Researcher: The target is a nucleotidyltransferase domain protein from Moorella.

Target sequence: MMAAKDLAIARKVKERLTGKIPLYEVRLFGSRARGQASPDSDLDLYLETGPLSREQKRLISEVAWEVGFENDVVIVPLAVNRNEALNGPFSISPLYRSIKKEGIKV

Starting minibinder: MSEEVKGMSKSEVLDRAVKEGIISRKMARSLFQNEDFLDRIAEYAREGKSDEMKEYLAKKLGLNGSNARKKREALFKLAAMLAAAQ

Co-folded model of the target and the binder:
Amino acid sequence: MMAAKDLAIARKVKERLTGKIPLYEVRLFGSRARGQASPDSDLDLYLETGPLSREQKRLISEVAWEVGFENDVVIVPLAVNRNEALNGPFSISPLYRSIKKEGIKV
Amino acid sequence: MSEEVKGMSKSEVLDRAVKEGIISRKMARSLFQNEDFLDRIAEYAREGKSDEMKEYLAKKLGLNGSNARKKREALFKLAAMLAAAQ
């Protein structure tokens, strides 16, 4: 069971990045998506993206930090290039499979 | 106070602030992830630019109004400690 607050927090990250990076998909994953989180658990966020410039990578980190600080949670973004998510070694990893199976689309 | 923190690293200052009840351990963990932010607020404190710092916090983190007062006060105290540590 995932708290509605966690989804709202993830949406803020998505909203602030939309239009500023090539963002295709956002999923909340990990213990919070499984309903197994404590209040101190990280908020794990999967970002499926196109190619990212150095500045766009910095923007992802900064937005995650700002939203996390505002909401008293540590947000851990995992940005993965769509081609790597579909066709690279990550595509067959247990982590990727868990994200696609258990992750909650934002 | 300034003599007590002089020479401390950012992490040491954050730990001291937690022990003094200025910030929580969770807040310290979050703050340490953004050393550029810590450098910026220390610079404001060192230069005595409190109004500019208040505006910066409002713009960057939405810390405005009475609901944000505790976090603002904590960050002002922390900035002073960071400035004193150099």
């Amino acid at each position: 069971m995932m708290a509605a607050k966690d989804l709202a927090i993830a949406r803020k990250v998505k909203e602030r990045l939309t239009g500023k990076i090539p963002l295709y998909e956002v999923r909340l994953f990990g213990s919070r998506a499984r309903g197994q989180a404590s209040p101190d658990s990280d908020l794990d966020l999967y970002l499926e993206t196109g190619p990212l410039s150095r500045e766009q990578k910095r923007l992802i980190s900064e937005v995650a930090w700002e939203v996390g600080f505002e909401n008293d949670v540590v947000i851990v973004p995992l940005a993965v290039n769509r081609n790597e998510a579909l066709n690279g070694p990550f595509s067959i990893s247990p982590l990727y499979r868990s994200i696609k199976k258990e992750g909650i689309k934002v | 106070m300034s003599e007590e923190v002089k020479g401390m690293s950012k992490s040491e200052v954050l730990d001291r602030a937690v022990k003094e009840g200025i910030i929580s351990r969770k807040m310290a963990r979050s703050l340490f992830q953004n050393e550029d932010f810590l450098d910026r607020i220390a610079e404001y404190a060192r230069e005595g630019k409190s109004d500019e710092m208040k505006e910066y916090l409002a713009k960057k983190l939405g810390l405005n109004g009475s609901n944000a007062r505790k976090k603002r006060e904590a960050l002002f105290k922390l900035a002073a400690m960071l400035a004193a540590a150099q």

Modeller: Every structure and every effect on binding discussed here is computed rather than measured.

Researcher: Would ordering M27Y, Q33M and N34V give me a better binder than I have now?

Modeller: No, a far worse one is predicted. Originally, binder M27 rests on target F69, binder Q33 grazes target W65 and V74, and binder N34 touches target W65 and hydrogen-bonds to target E62. The variant has no reliable pose, and the blame cannot be divided among the mutations.

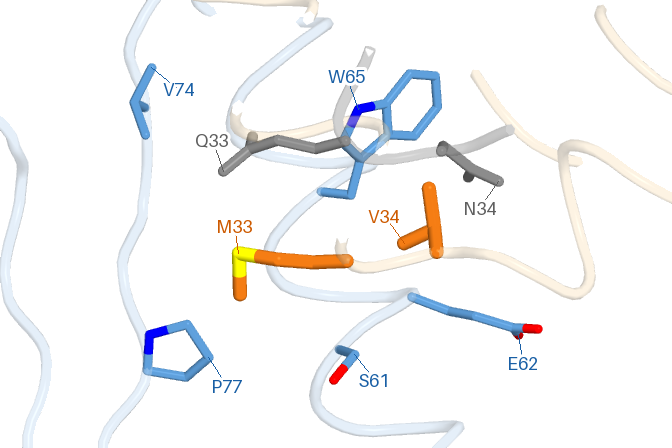
N34V and Q33M near target E62, W65 and V74, with old side chains gray, new ones orange and target residues blue. Dashes in these pictures mark polar contacts in a single prediction; the discussion ignores those that don't recur across predictions.

Researcher: If F37Q, L61F and L75I were made, would binding suffer?

Modeller: Yes, predicted binding suffers badly. Binder F37 lies against target W65, binder L61 against target W65, E66 and F69, and binder L75 against target F69. Reshaping this hydrophobic cover over the target's rings may be why the variant cannot be placed confidently.

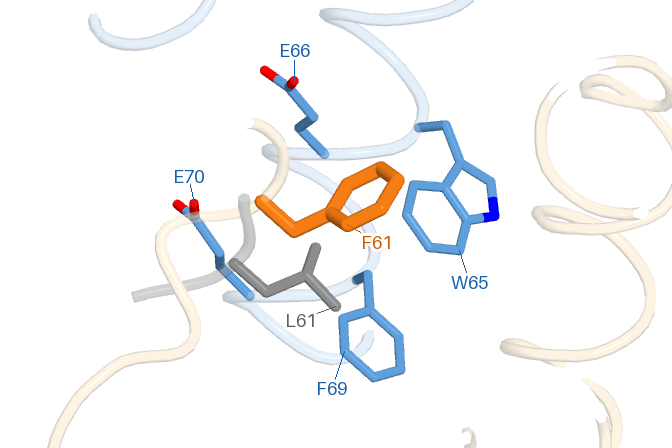
L61F beside target W65, E66, F69 and E70.

Researcher: If G62K were adopted, would it be worth keeping?

Modeller: Yes, modelled binding improves, making this the best design so far. The binder's loop glycine has no steady contact, whereas lysine reaches target E70. Meeting that acidic side chain may outweigh the like charge of nearby target R16.

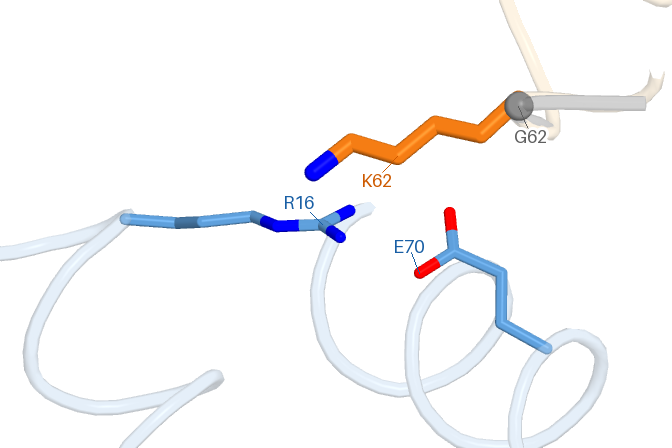
G62K with target R16 and E70.

Researcher: True or false: L61A with K62D weakens binding.

Modeller: True, it is predicted to be much weaker, with no dependable pose. Alanine probably covers less of target W65 and F69 than leucine does, and aspartate may repel target E70, which the lysine touches. Either could be responsible.

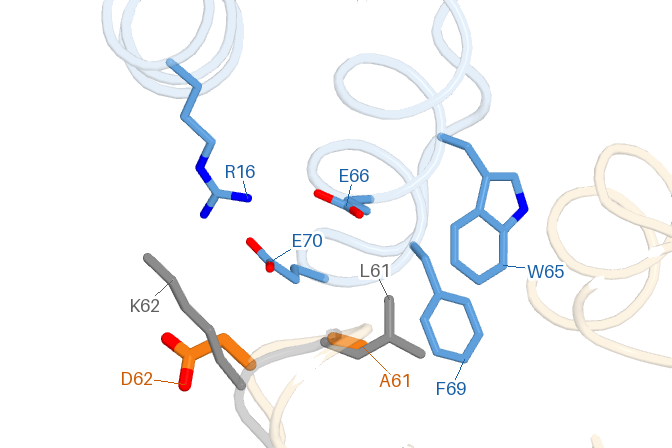
L61A and K62D with target R16, W65, F69 and E70.

Researcher: Verdict on R29Y, N34K and K62E?

Modeller: Strongly detrimental in the prediction, which leaves the docking uncertain. Binder R29 forms a salt bridge with target D42 that tyrosine cannot make. The variant also replaces the asparagine bonded to target E62 and puts an acid where lysine meets target E70, so several causes are plausible.

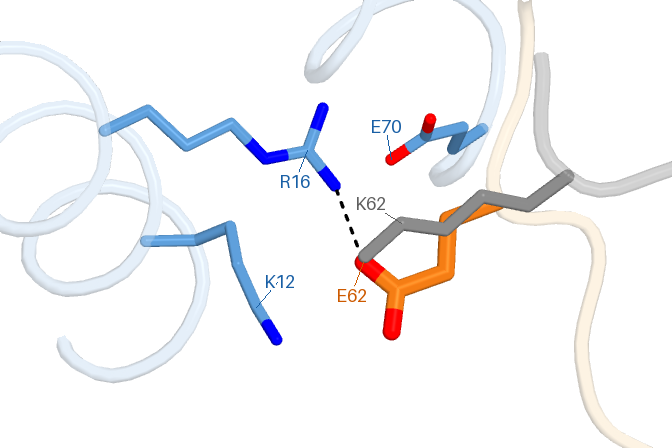
K62E with target K12, R16 and E70.

Researcher: Would ordering R29Y with K60Y give me a better binder?

Modeller: No, expect a far worse one, with no convincing placement. Binder R29 pairs with target D42, and binder K60 with target E62 and E66. Neutral tyrosines presumably suit these acidic patches poorly.

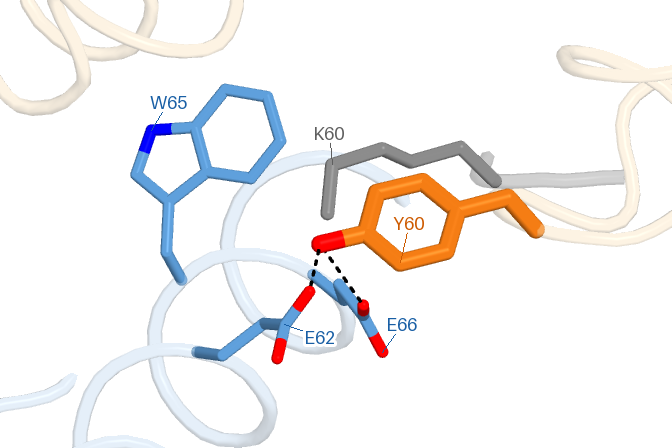
K60Y beside target E62, W65 and E66.

Researcher: If V5A were made, would binding suffer?

Modeller: No, it is predicted to hold steady. Neither side chain at this binder loop position makes lasting contact with the target. The mutation is not carried forward.

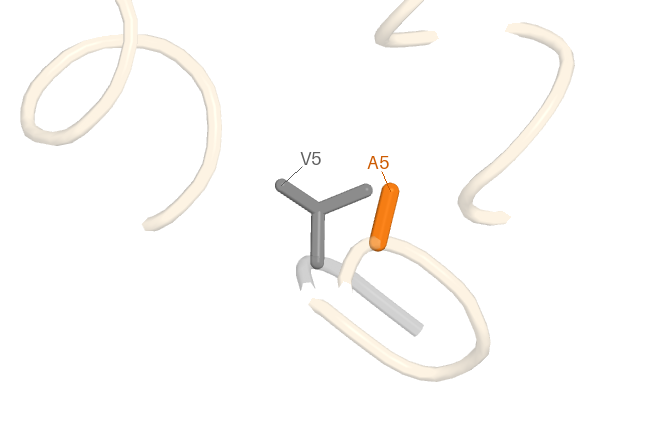
V5A, with no target residue near enough to draw.

Researcher: Would L61P with K62R be worth keeping?

Modeller: No, computed binding declines sharply, and no clear pose emerges. Arginine keeps the charge of the lysine beside target E70, but proline may distort the binder's fourth helix where leucine meets target W65 and F69. Proline is the likelier culprit, though it is not tested alone.

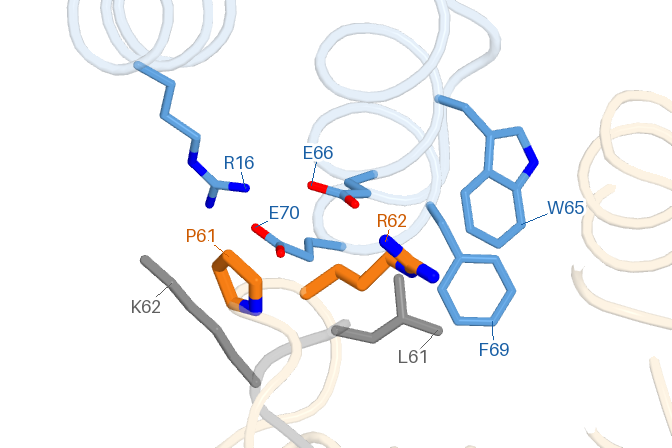
L61P and K62R laid onto the earlier design's pose, near target R16, W65, F69 and E70.

Researcher: True or false: R29Q with K71M makes a weaker binder.

Modeller: True, far weaker by prediction, with its position unresolved. Binder K71, in the fifth helix, forms a salt bridge with target D72 and a hydrogen bond to the backbone of target F69. Methionine can do neither, and glutamine lacks the charge that binder R29 offers target D42.

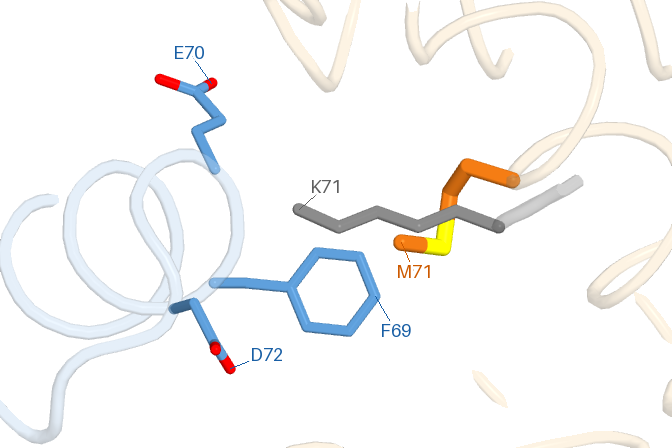
K71M with target F69, E70 and D72.

Researcher: Verdict on F37V?

Modeller: Highly detrimental to modelled binding. Binder F37, in the third helix, presses against target W65, and this mutation alone leaves no trustworthy pose. Valine probably cannot match the ring's reach and broad face, and it also suits helices less well.

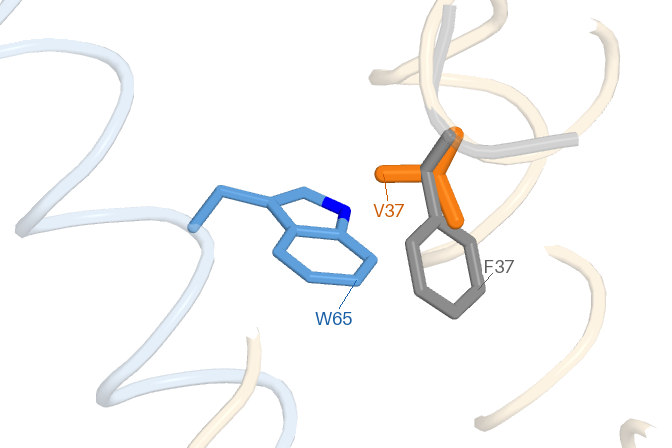
F37V beside target W65.

Researcher: Would ordering S30V with L75M give me a better binder?

Modeller: Yes, a better one is predicted, and both join G62K in the best design so far. Valine, in the binder's second helix, retains serine's backbone hydrogen bond to target W65 and also nestles among target W65, G68, F69, V73 and V74. Methionine touches target F69 as leucine does. Elsewhere, binder R29 gains a hydrogen bond to the backbone of target D40, and binder Q33 and L63 settle against target V74 and F69 respectively, while binder K26 loses its polar links to target P39, D40 and D72. Valine filling a hydrophobic hollow is a plausible explanation, but neither mutation is tested alone.

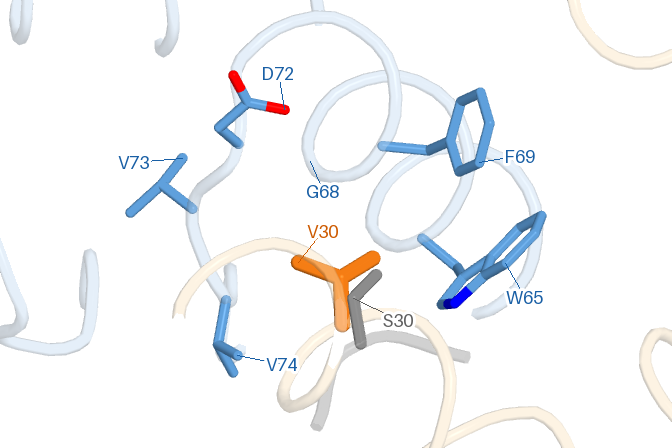
S30V among target W65, G68, F69, V73 and V74.

Researcher: If R29K and K62Y were made, would binding suffer?

Modeller: No, it holds steady in the prediction. The new lysine reproduces arginine's contacts with target D40, D42 and V74, suggesting that either positive side chain serves. Tyrosine lies against target R16, replacing a like-charge encounter. With no net gain, neither is kept.

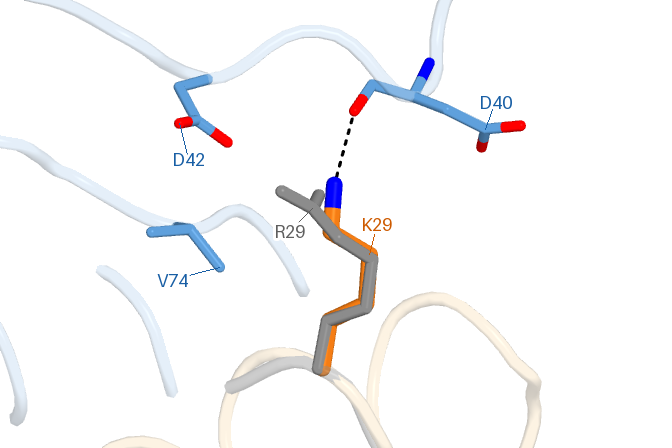
R29K with target D40, D42 and V74.

Researcher: If R29I were adopted, would it be worth keeping?

Modeller: No, predicted binding falls steeply. The binder still docks, but isoleucine loses the salt bridge to target D42 and the hydrogen bond to the backbone of target D40, and only brushes target V74. This suggests the position needs a long, positive side chain.

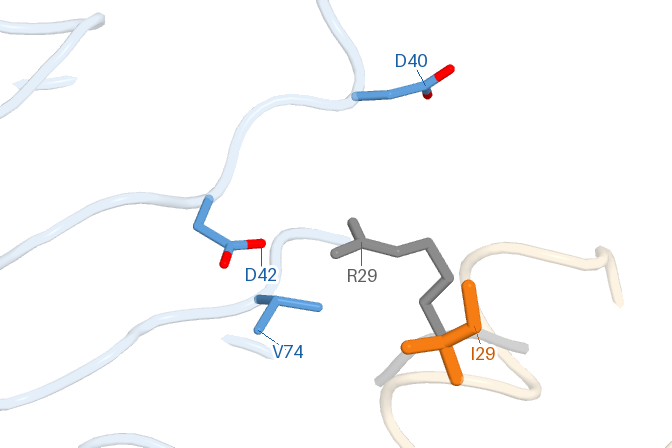
R29I with target D40, D42 and V74.

Researcher: True or false: Q33M with N34D weakens binding.

Modeller: True, computed binding is much weaker, with no credible pose. In the best design so far, binder Q33 contacts target V74 and binder N34 contacts target W65. Aspartate may be unwelcome on this acidic face, but Q33M appears in both failed variants that change these two positions and cannot be cleared.

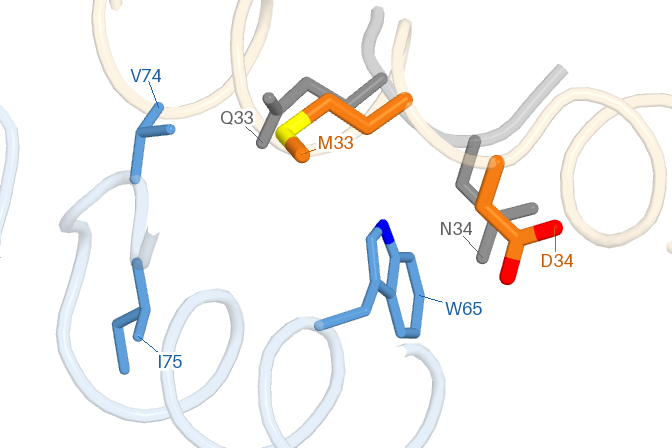
Q33M and N34D near target W65, V74 and I75.

Researcher: Verdict on E4R, I22V and L61V?

Modeller: Beneficial by prediction, and all three enter the best design so far. Binder loop positions 4 and 22 have no steady target contact before or after. Binder V61 keeps leucine's contacts with target W65 and F69 but drops target E66, while binder F37 now also reaches target F69. The smaller side chain may let this cluster fit more snugly, though the loop mutations could contribute.

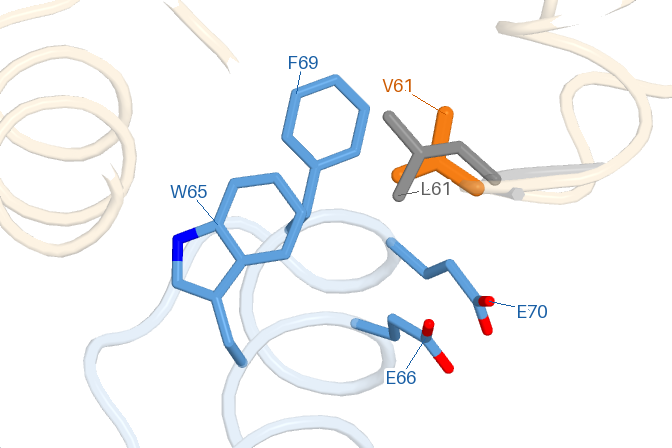
L61V beside target W65, E66, F69 and E70.

Researcher: Would ordering S2L, F32R and S50Y give me a better binder?

Modeller: No, an equivalent one is expected. These binder positions, in a loop, the second helix and the fourth helix, do not steadily engage the target with either old or new side chains. None of the mutations is kept.

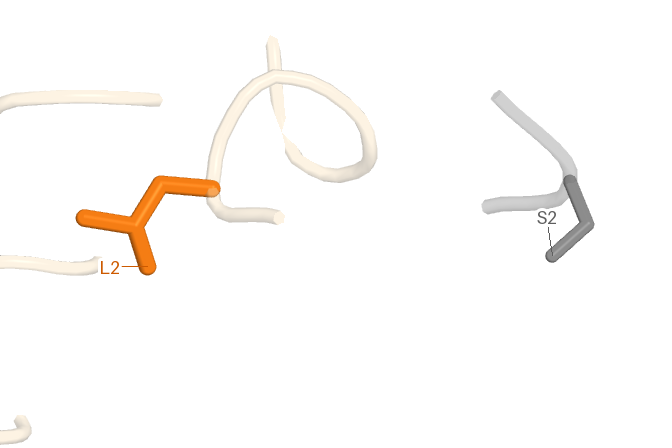
S2L, with the old binder laid onto the new pose and no target residue near enough to draw.

Researcher: Which design comes out best overall?

Modeller: The one carrying E4R, I22V, S30V, L61V, G62K and L75M. It is predicted to bind far better than the starting design, with a confidently modelled interface.

Final sequence: MSERVKGMSKSEVLDRAVKEGVISRKMARVLFQNEDFLDRIAEYAREGKSDEMKEYLAKKVKLNGSNARKKREAMFKLAAMLAAAQ

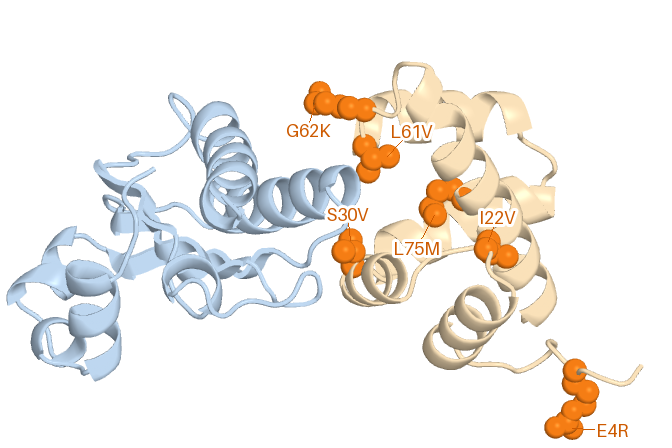
The final complex, with the target pale blue, the binder pale orange and side chains that differ from the start as orange spheres.

Researcher: What does this target want from a binder?

Modeller: The predictions favor a hydrophobic cover over target W65 and F69, ringed by positive charge. In the binder, that cover combines an aromatic F37, compact V30 and V61, and nonpolar M27, L31, L63 and M75. Around it, binder position 29 needs arginine or lysine for target D42, binder K60 pairs with target E62 and E66, and binder K71 pairs with target D72. At binder position 62, lysine beside target E70 is favored over glycine, and tyrosine appears tolerated.

The clearest things to avoid are shrinking binder F37 to valine and replacing binder R29 with isoleucine, since each alone greatly weakens predicted binding. Combined mutations argue less directly against neutralizing binder K60 or K71, placing acids at binder positions 34 or 62, and using alanine, proline or phenylalanine at binder position 61. Variants that change only positions out of contact with the target leave predicted binding about the same.